The target is an HdeA/HdeB family protein from Mesorhizobium. Its site is largely helical, with loop residues at the edges, and combines aromatic and aliphatic side chains with polar and acidic ones.

Target sequence: MIRLTTTFAMAGLLVLVPSAPQARPLNSSERAEFVRNFSPGCMTEPNVKTIIKTFGGGRRELRQYCDCVGSYSARKLTVEQLTNSNVVASRIAQAWDYCIKKVFPGCDRSSRHCLWDQD

The starting design is a 65-residue minibinder: MDEEIRKLFEEFKRLVKEEDPKMIPVAKELAEALEKSGATGEEAIKMRIYLAGSAEQIEAYEEKQ

Predicted structure:
Amino acid sequence: MIRLTTTFAMAGLLVLVPSAPQARPLNSSERAEFVRNFSPGCMTEPNVKTIIKTFGGGRRELRQYCDCVGSYSARKLTVEQLTNSNVVASRIAQAWDYCIKKVFPGCDRSSRHCLWDQD
Amino acid sequence: MDEEIRKLFEEFKRLVKEEDPKMIPVAKELAEALEKSGATGEEAIKMRIYLAGSAEQIEAYEEKQ
């Protein structure tokens, strides 16, 4: 007879509890959810509205900008960082110049002139 | 544990929608509870995402003070 054998232990290794996940980036669904939560607040912020108007933008550009800031920030956050307000604020702040250039590609913040709106 | 966090999260969502100044201390309390729990399930991640996404609204309110 033979079957009692040796197949002892492989199940034991399967019960190794995986460690808690390491710091991990947000996946695409989580990033989209972050943007959905972020953009409404961003679009009502008076300073953001003023910046967009300064570059000659309307509501479309305001939405594009806020979606950009949310998306950029979400790509640079991990799940663990979402409860750290200082880190979240830092990622949002890093997004401003990138997203202005993305929404107004011919504009320079220092000059406040756009290529298509020359004075 | 989860139940206390759920109640705190529902309160936070309400306070944010109402722009109630209590959203500031409740945000801190929610963040601490989520960190302490170590929860990484889908529901906890959604709470973290909502909390982080509300940061601009909280910052804007604080600037009005």

The binder's third helix lies along the target's Glu30, Glu33, Phe34, Phe38, Glu45, Leu82 and Val88, and its second and third helices both meet target Thr83. All structures and binding outcomes here are computer predictions, not measurements. Each candidate is built on and compared with the baseline, the best design so far.

## Candidate 1: K46S

K46S is predicted to make the binder stronger. Binder Lys46, on the third helix, forms a salt bridge with target Glu33, and serine replaces it with a hydrogen bond. The contacts alone do not explain the gain, though a short side chain may cost less to immobilize. K46S enters the baseline.

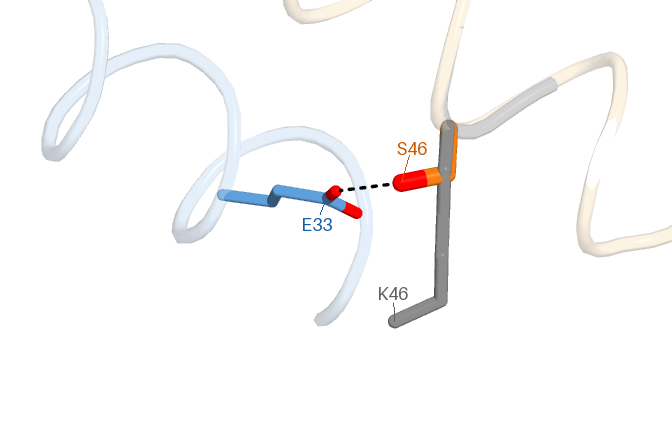
K46S beside target Glu33, with the old side chain gray, the new one orange and target residues blue. Here and below, any dashes link polar atoms that lie close in one sampled model; the description keeps to bonds found in a majority of the models.

## Candidate 2: A52G

The A52G variant's predicted affinity falls. The methyl group of binder Ala52 rests against target Phe34, Leu82 and Val88, which glycine hardly reaches. New contacts elsewhere do not compensate, probably because glycine both leaves a hydrophobic gap and makes the helix more flexible. Ala52 stays.

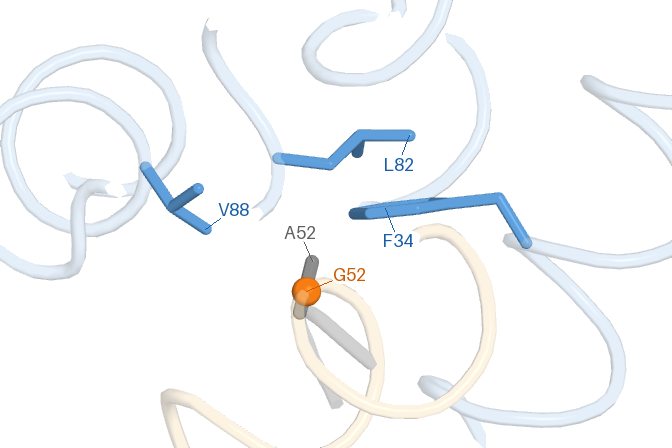
A52G with target Phe34, Leu82 and Val88.

## Candidate 3: I49L

With I49L, the modelled complex is likely tighter than the baseline's. Binder Ile49 lies against target Glu30, Glu33 and Phe34. Leucine keeps the glutamate contacts, exchanges Phe34 for Leu26 and Leu82, and gains a backbone hydrogen bond to target Asn37. Branching farther from the backbone seems to fit better, despite small losses elsewhere. I49L is carried forward.

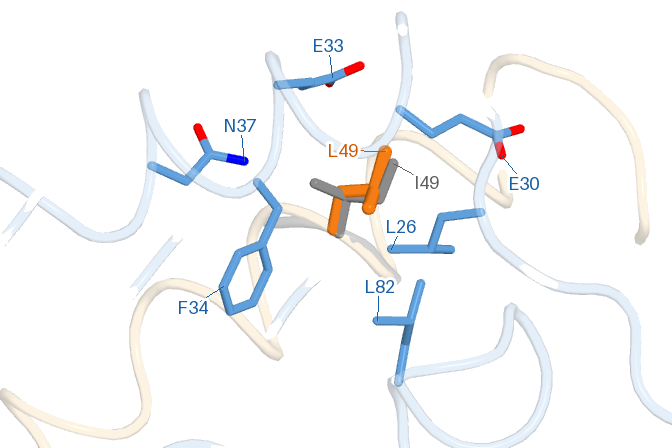
I49L among target Leu26, Glu30, Glu33, Phe34, Asn37 and Leu82.

## Candidate 4: E35H

Between E35H and the baseline, predicted binding favors the baseline by a wide margin. Binder Glu35, on the second helix, leans on target Thr83 and hydrogen-bonds to it, whereas histidine only grazes it. Binder Arg48 also loses its hydrogen bonds to Thr83 and the backbone of target Val79, suggesting that the ring unsettles this whole corner.

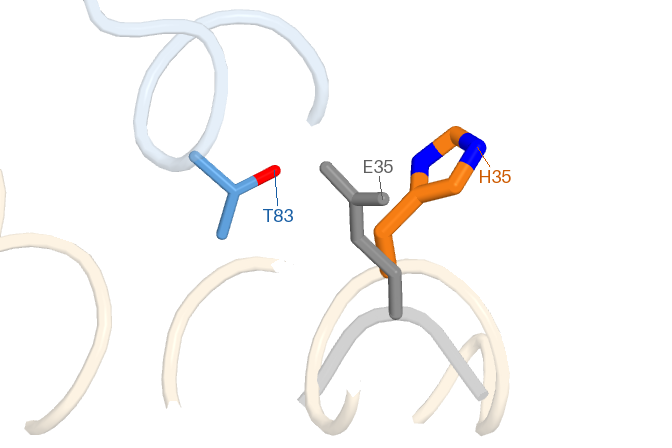
E35H next to target Thr83.

## Candidate 5: G53A+A60L

G53A+A60L gives a weaker binder in the model. Binder Ala53 meets target Phe34, Asn37 and Phe38, which glycine scarcely touches, while Leu60 contacts target Glu45 as alanine does. However, binder Leu49 loses its hydrogen bond to Asn37, and binder Glu56 shifts from target Phe38 to Ile92. Added bulk may displace the helix, but neither mutation can be singled out, and both are dropped.

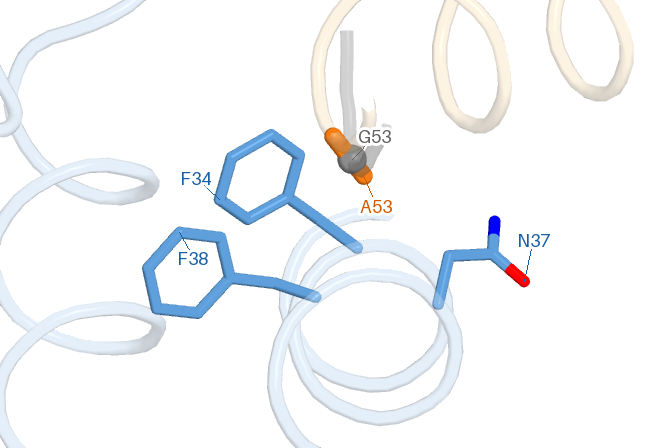
G53A with target Phe34, Asn37 and Phe38.

## Candidate 6: A52Y+E56F

For A52Y+E56F, computed affinity drops sharply, and no reliable binding arrangement emerges. In the baseline, binder Ala52 sits against target Phe34, Leu82 and Val88, and binder Glu56 lies by target Phe38 and Glu45. Tyrosine may be too large for the alanine's place, although the pair does not separate the two effects.

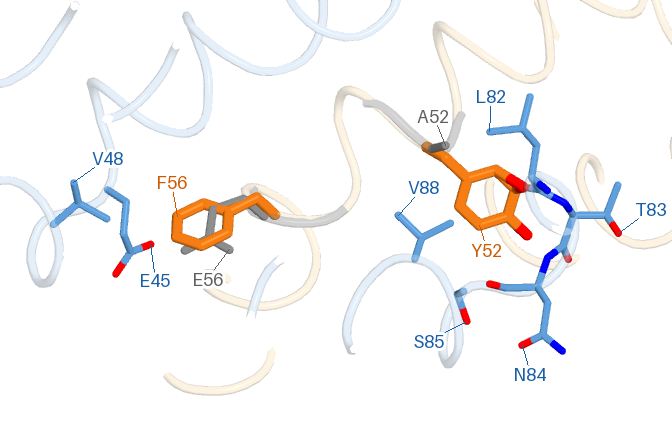
A52Y+E56F with nearby target residues, including Glu45, Val48, Leu82 and Val88.

## Candidate 7: L49K+E59K

The complex bearing L49K+E59K is predicted to be much looser than the baseline's, and its geometry is uncertain. Binder Glu59 makes only glancing contact with target Ala89, while Leu49 is well embedded. Lysine at 49 might seem to suit target Glu30 and Glu33, but it would bring a charge toward Leu26 and Leu82. That is a plausible cause, though not an isolated one.

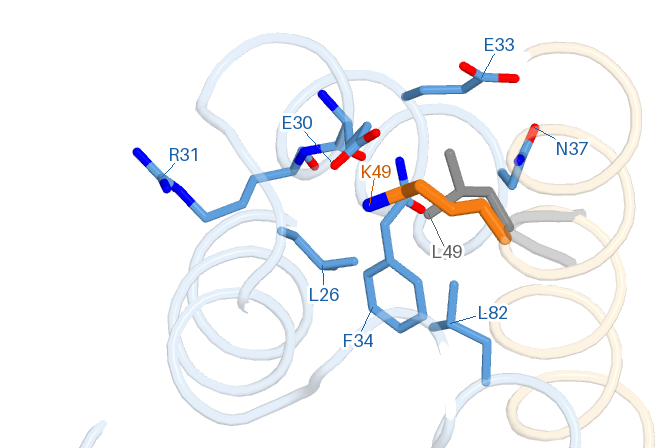
L49K laid onto the baseline's pose, near target Leu26, Glu30, Glu33 and Leu82.

## Candidate 8: I45P

Set against I45P, the baseline holds a large advantage in predicted binding. Binder Ile45 rests on target Glu30, and the variant cannot be placed with confidence. Proline lacks the backbone amide hydrogen and may distort this early part of the third helix, besides removing the isoleucine's contact.

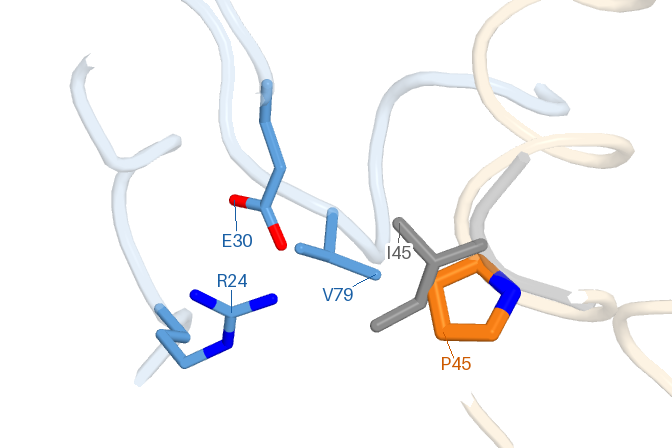
I45P superimposed on the baseline's pose, with target Arg24, Glu30 and Val79.

## Candidate 9: G53W+E56Y

G53W+E56Y is expected to leave the binder far weaker, with no dependable model of the complex. Binder Gly53 faces target Phe34, Asn37 and Phe38, and Glu56 also adjoins Phe38. Tryptophan probably finds too little room where even alanine makes contact, but the tyrosine's share is unknown.

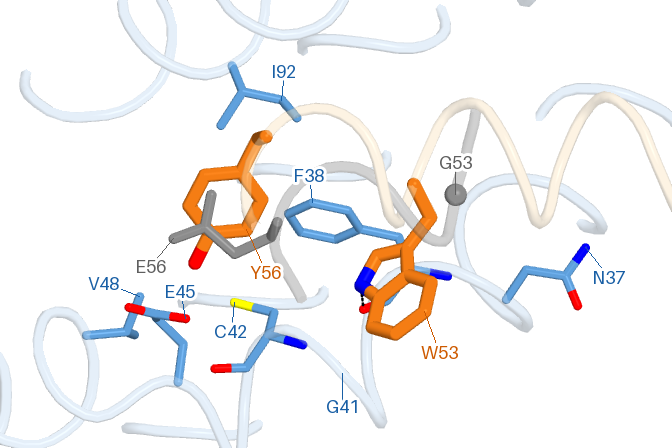
G53W+E56Y with target residues including Asn37, Phe38, Glu45 and Ile92.

## Candidate 10: I45F

Predicted affinity decreases steeply with I45F, and the binder finds no settled position. Phenylalanine is hydrophobic and compatible with a helix, so this result suggests that shape also matters at binder position 45. A broad ring may not fit where isoleucine meets target Glu30.

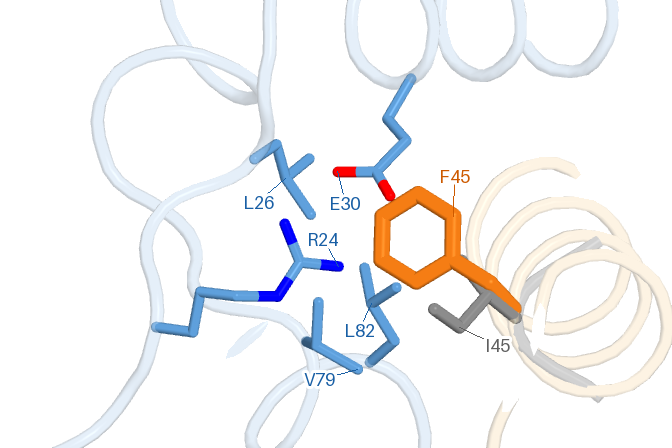
I45F placed on the baseline's pose, near target Arg24, Leu26, Glu30, Val79 and Leu82.

## Candidate 11: L49Y

The L49Y complex is likely much looser than the baseline's, and the model offers no trustworthy structure for it. Binder Leu49 fits between target Leu26, Leu82 and the two glutamates, Glu30 and Glu33. A long, rigid phenol probably cannot occupy the same space.

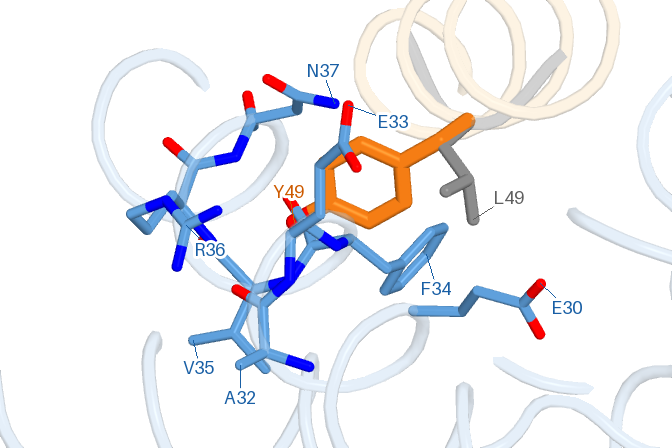
L49Y overlaid on the baseline's pose, with target residues including Glu30, Glu33, Phe34 and Asn37.

## Candidate 12: L49H

L49H trails the baseline badly in computed binding, again without a credible arrangement. Histidine is smaller than tyrosine, but still flat and polar, and probably a poor substitute for leucine against target Leu26 and Leu82. These single mutations suggest that binder position 49 needs an aliphatic side chain.

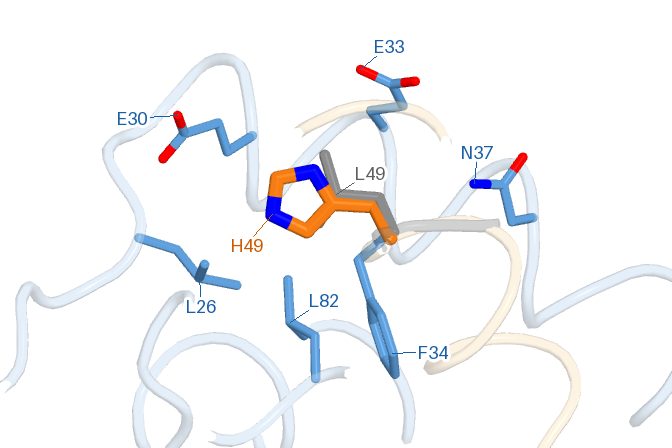
L49H set on the baseline's pose, among target Leu26, Glu30, Glu33, Phe34, Asn37 and Leu82.

## Candidate 13: A55I

A55I yields a binder of about equal predicted strength. Binder Ala55 just brushes target Val88 and Ile92, whereas isoleucine settles against Phe38, Ser85 and Val88. There is evidently room, but the added contact brings no clear benefit, for reasons the structure does not reveal. The baseline keeps Ala55.

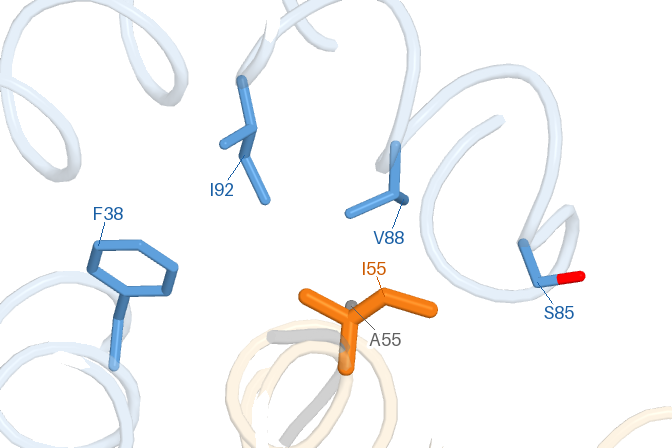
A55I with target Phe38, Ser85, Val88 and Ile92.

## Candidate 14: E56F+K64R

The E56F+K64R variant's predicted affinity rises. Binder Glu56 touches target Phe38 but holds a negative charge near target Glu45. Phenylalanine removes that charge and nestles against Phe38, Cys42, Glu45, Val48 and Ile92. Near the binder's C-terminus, Arg64 forms a salt bridge with Glu45, where lysine has no lasting contact.

Both changes are chemically reasonable, so the credit is shared, and both join the baseline. That Phe56 is accommodated here also points to A52Y as the likelier problem in candidate 6.

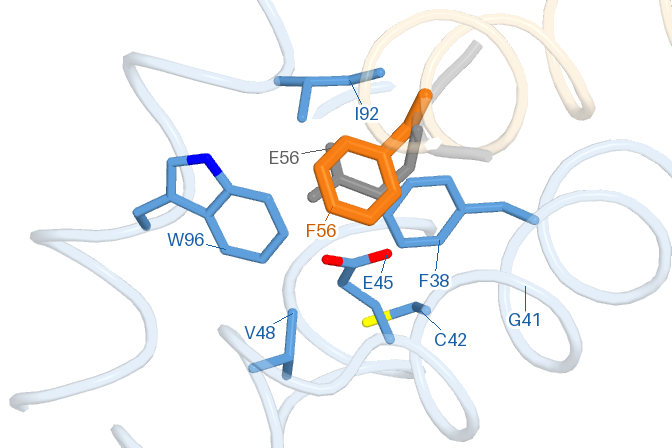
E56F with target Phe38, Gly41, Cys42, Glu45, Val48, Ile92 and Trp96.

## Candidate 15: L49Q+E59D

With L49Q+E59D, the complex is expected to be far looser than the baseline's, and no convincing placement is found. E59D shortens a binder side chain at the margin, near target Ala89. L49Q puts a polar amide where leucine meets target Leu26 and Leu82. The other results at position 49 make glutamine the likelier cause, without proving it.

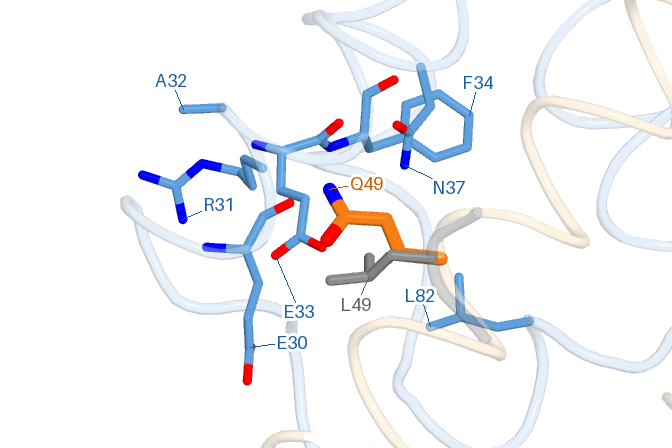
L49Q mapped onto the baseline's pose, with target residues including Glu30, Glu33, Phe34 and Leu82.

## Candidate 16: E35V

E35V and the baseline roughly tie in predicted binding. Binder Val35 gives up the glutamate's hydrogen bond to target Thr83 but stays in close contact with it. That bond therefore looks dispensable, and histidine's cost more probably comes from poor fit and the disturbance of binder Arg48. Glu35 is retained.

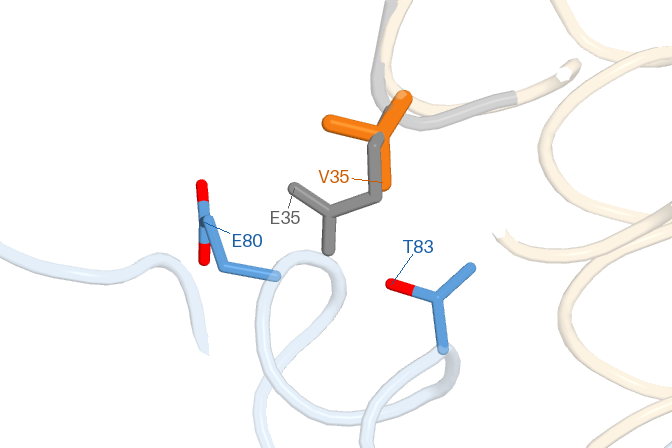
E35V beside target Glu80 and Thr83.

## What the target wants

The best design is candidate 14, which carries K46S+I49L+E56F+K64R and is predicted, with a confidently modelled interface, to bind far better than the start.

Final sequence: MDEEIRKLFEEFKRLVKEEDPKMIPVAKELAEALEKSGATGEEAISMRLYLAGSAFQIEAYEERQ

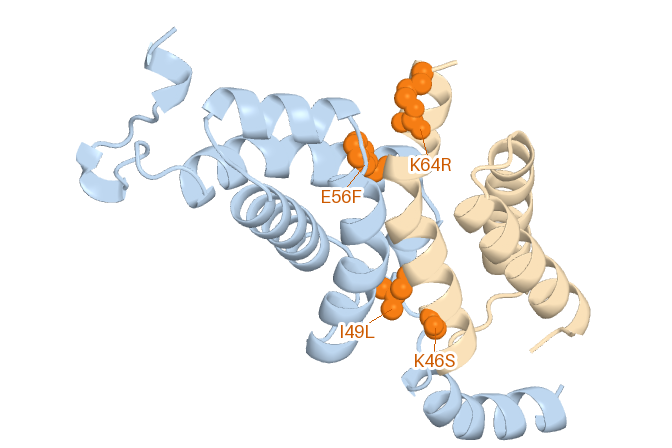
The final complex, with the target pale blue, the binder pale orange and side chains that differ from the start as orange spheres.

The predictions favor a closely fitted third helix. On the binder, they favor isoleucine at 45, leucine at 49 against target Leu26 and Leu82, and alanine at 52 against target Phe34, Leu82 and Val88. Glycine at 53 appears best left alone, although it is changed only in paired mutations. Phe56 and Arg64 are favored together, the ring in the hydrophobic patch around target Phe38 and the positive charge beside target Glu45.

At the polar edges, serine is preferred to lysine at binder position 46, facing target Glu33. Around target Thr83, the models favor preserving binder Arg48's hydrogen bonds, with either glutamate or valine at 35. Position 55 tolerates isoleucine without clear gain.

The predictions argue against proline or phenylalanine at 45, rings and probably polar side chains at 49, glycine at 52 and histidine at 35. Large aromatics at 52 and 53 are also suspect. Throughout, matching the available space appears to count for more than adding contacts.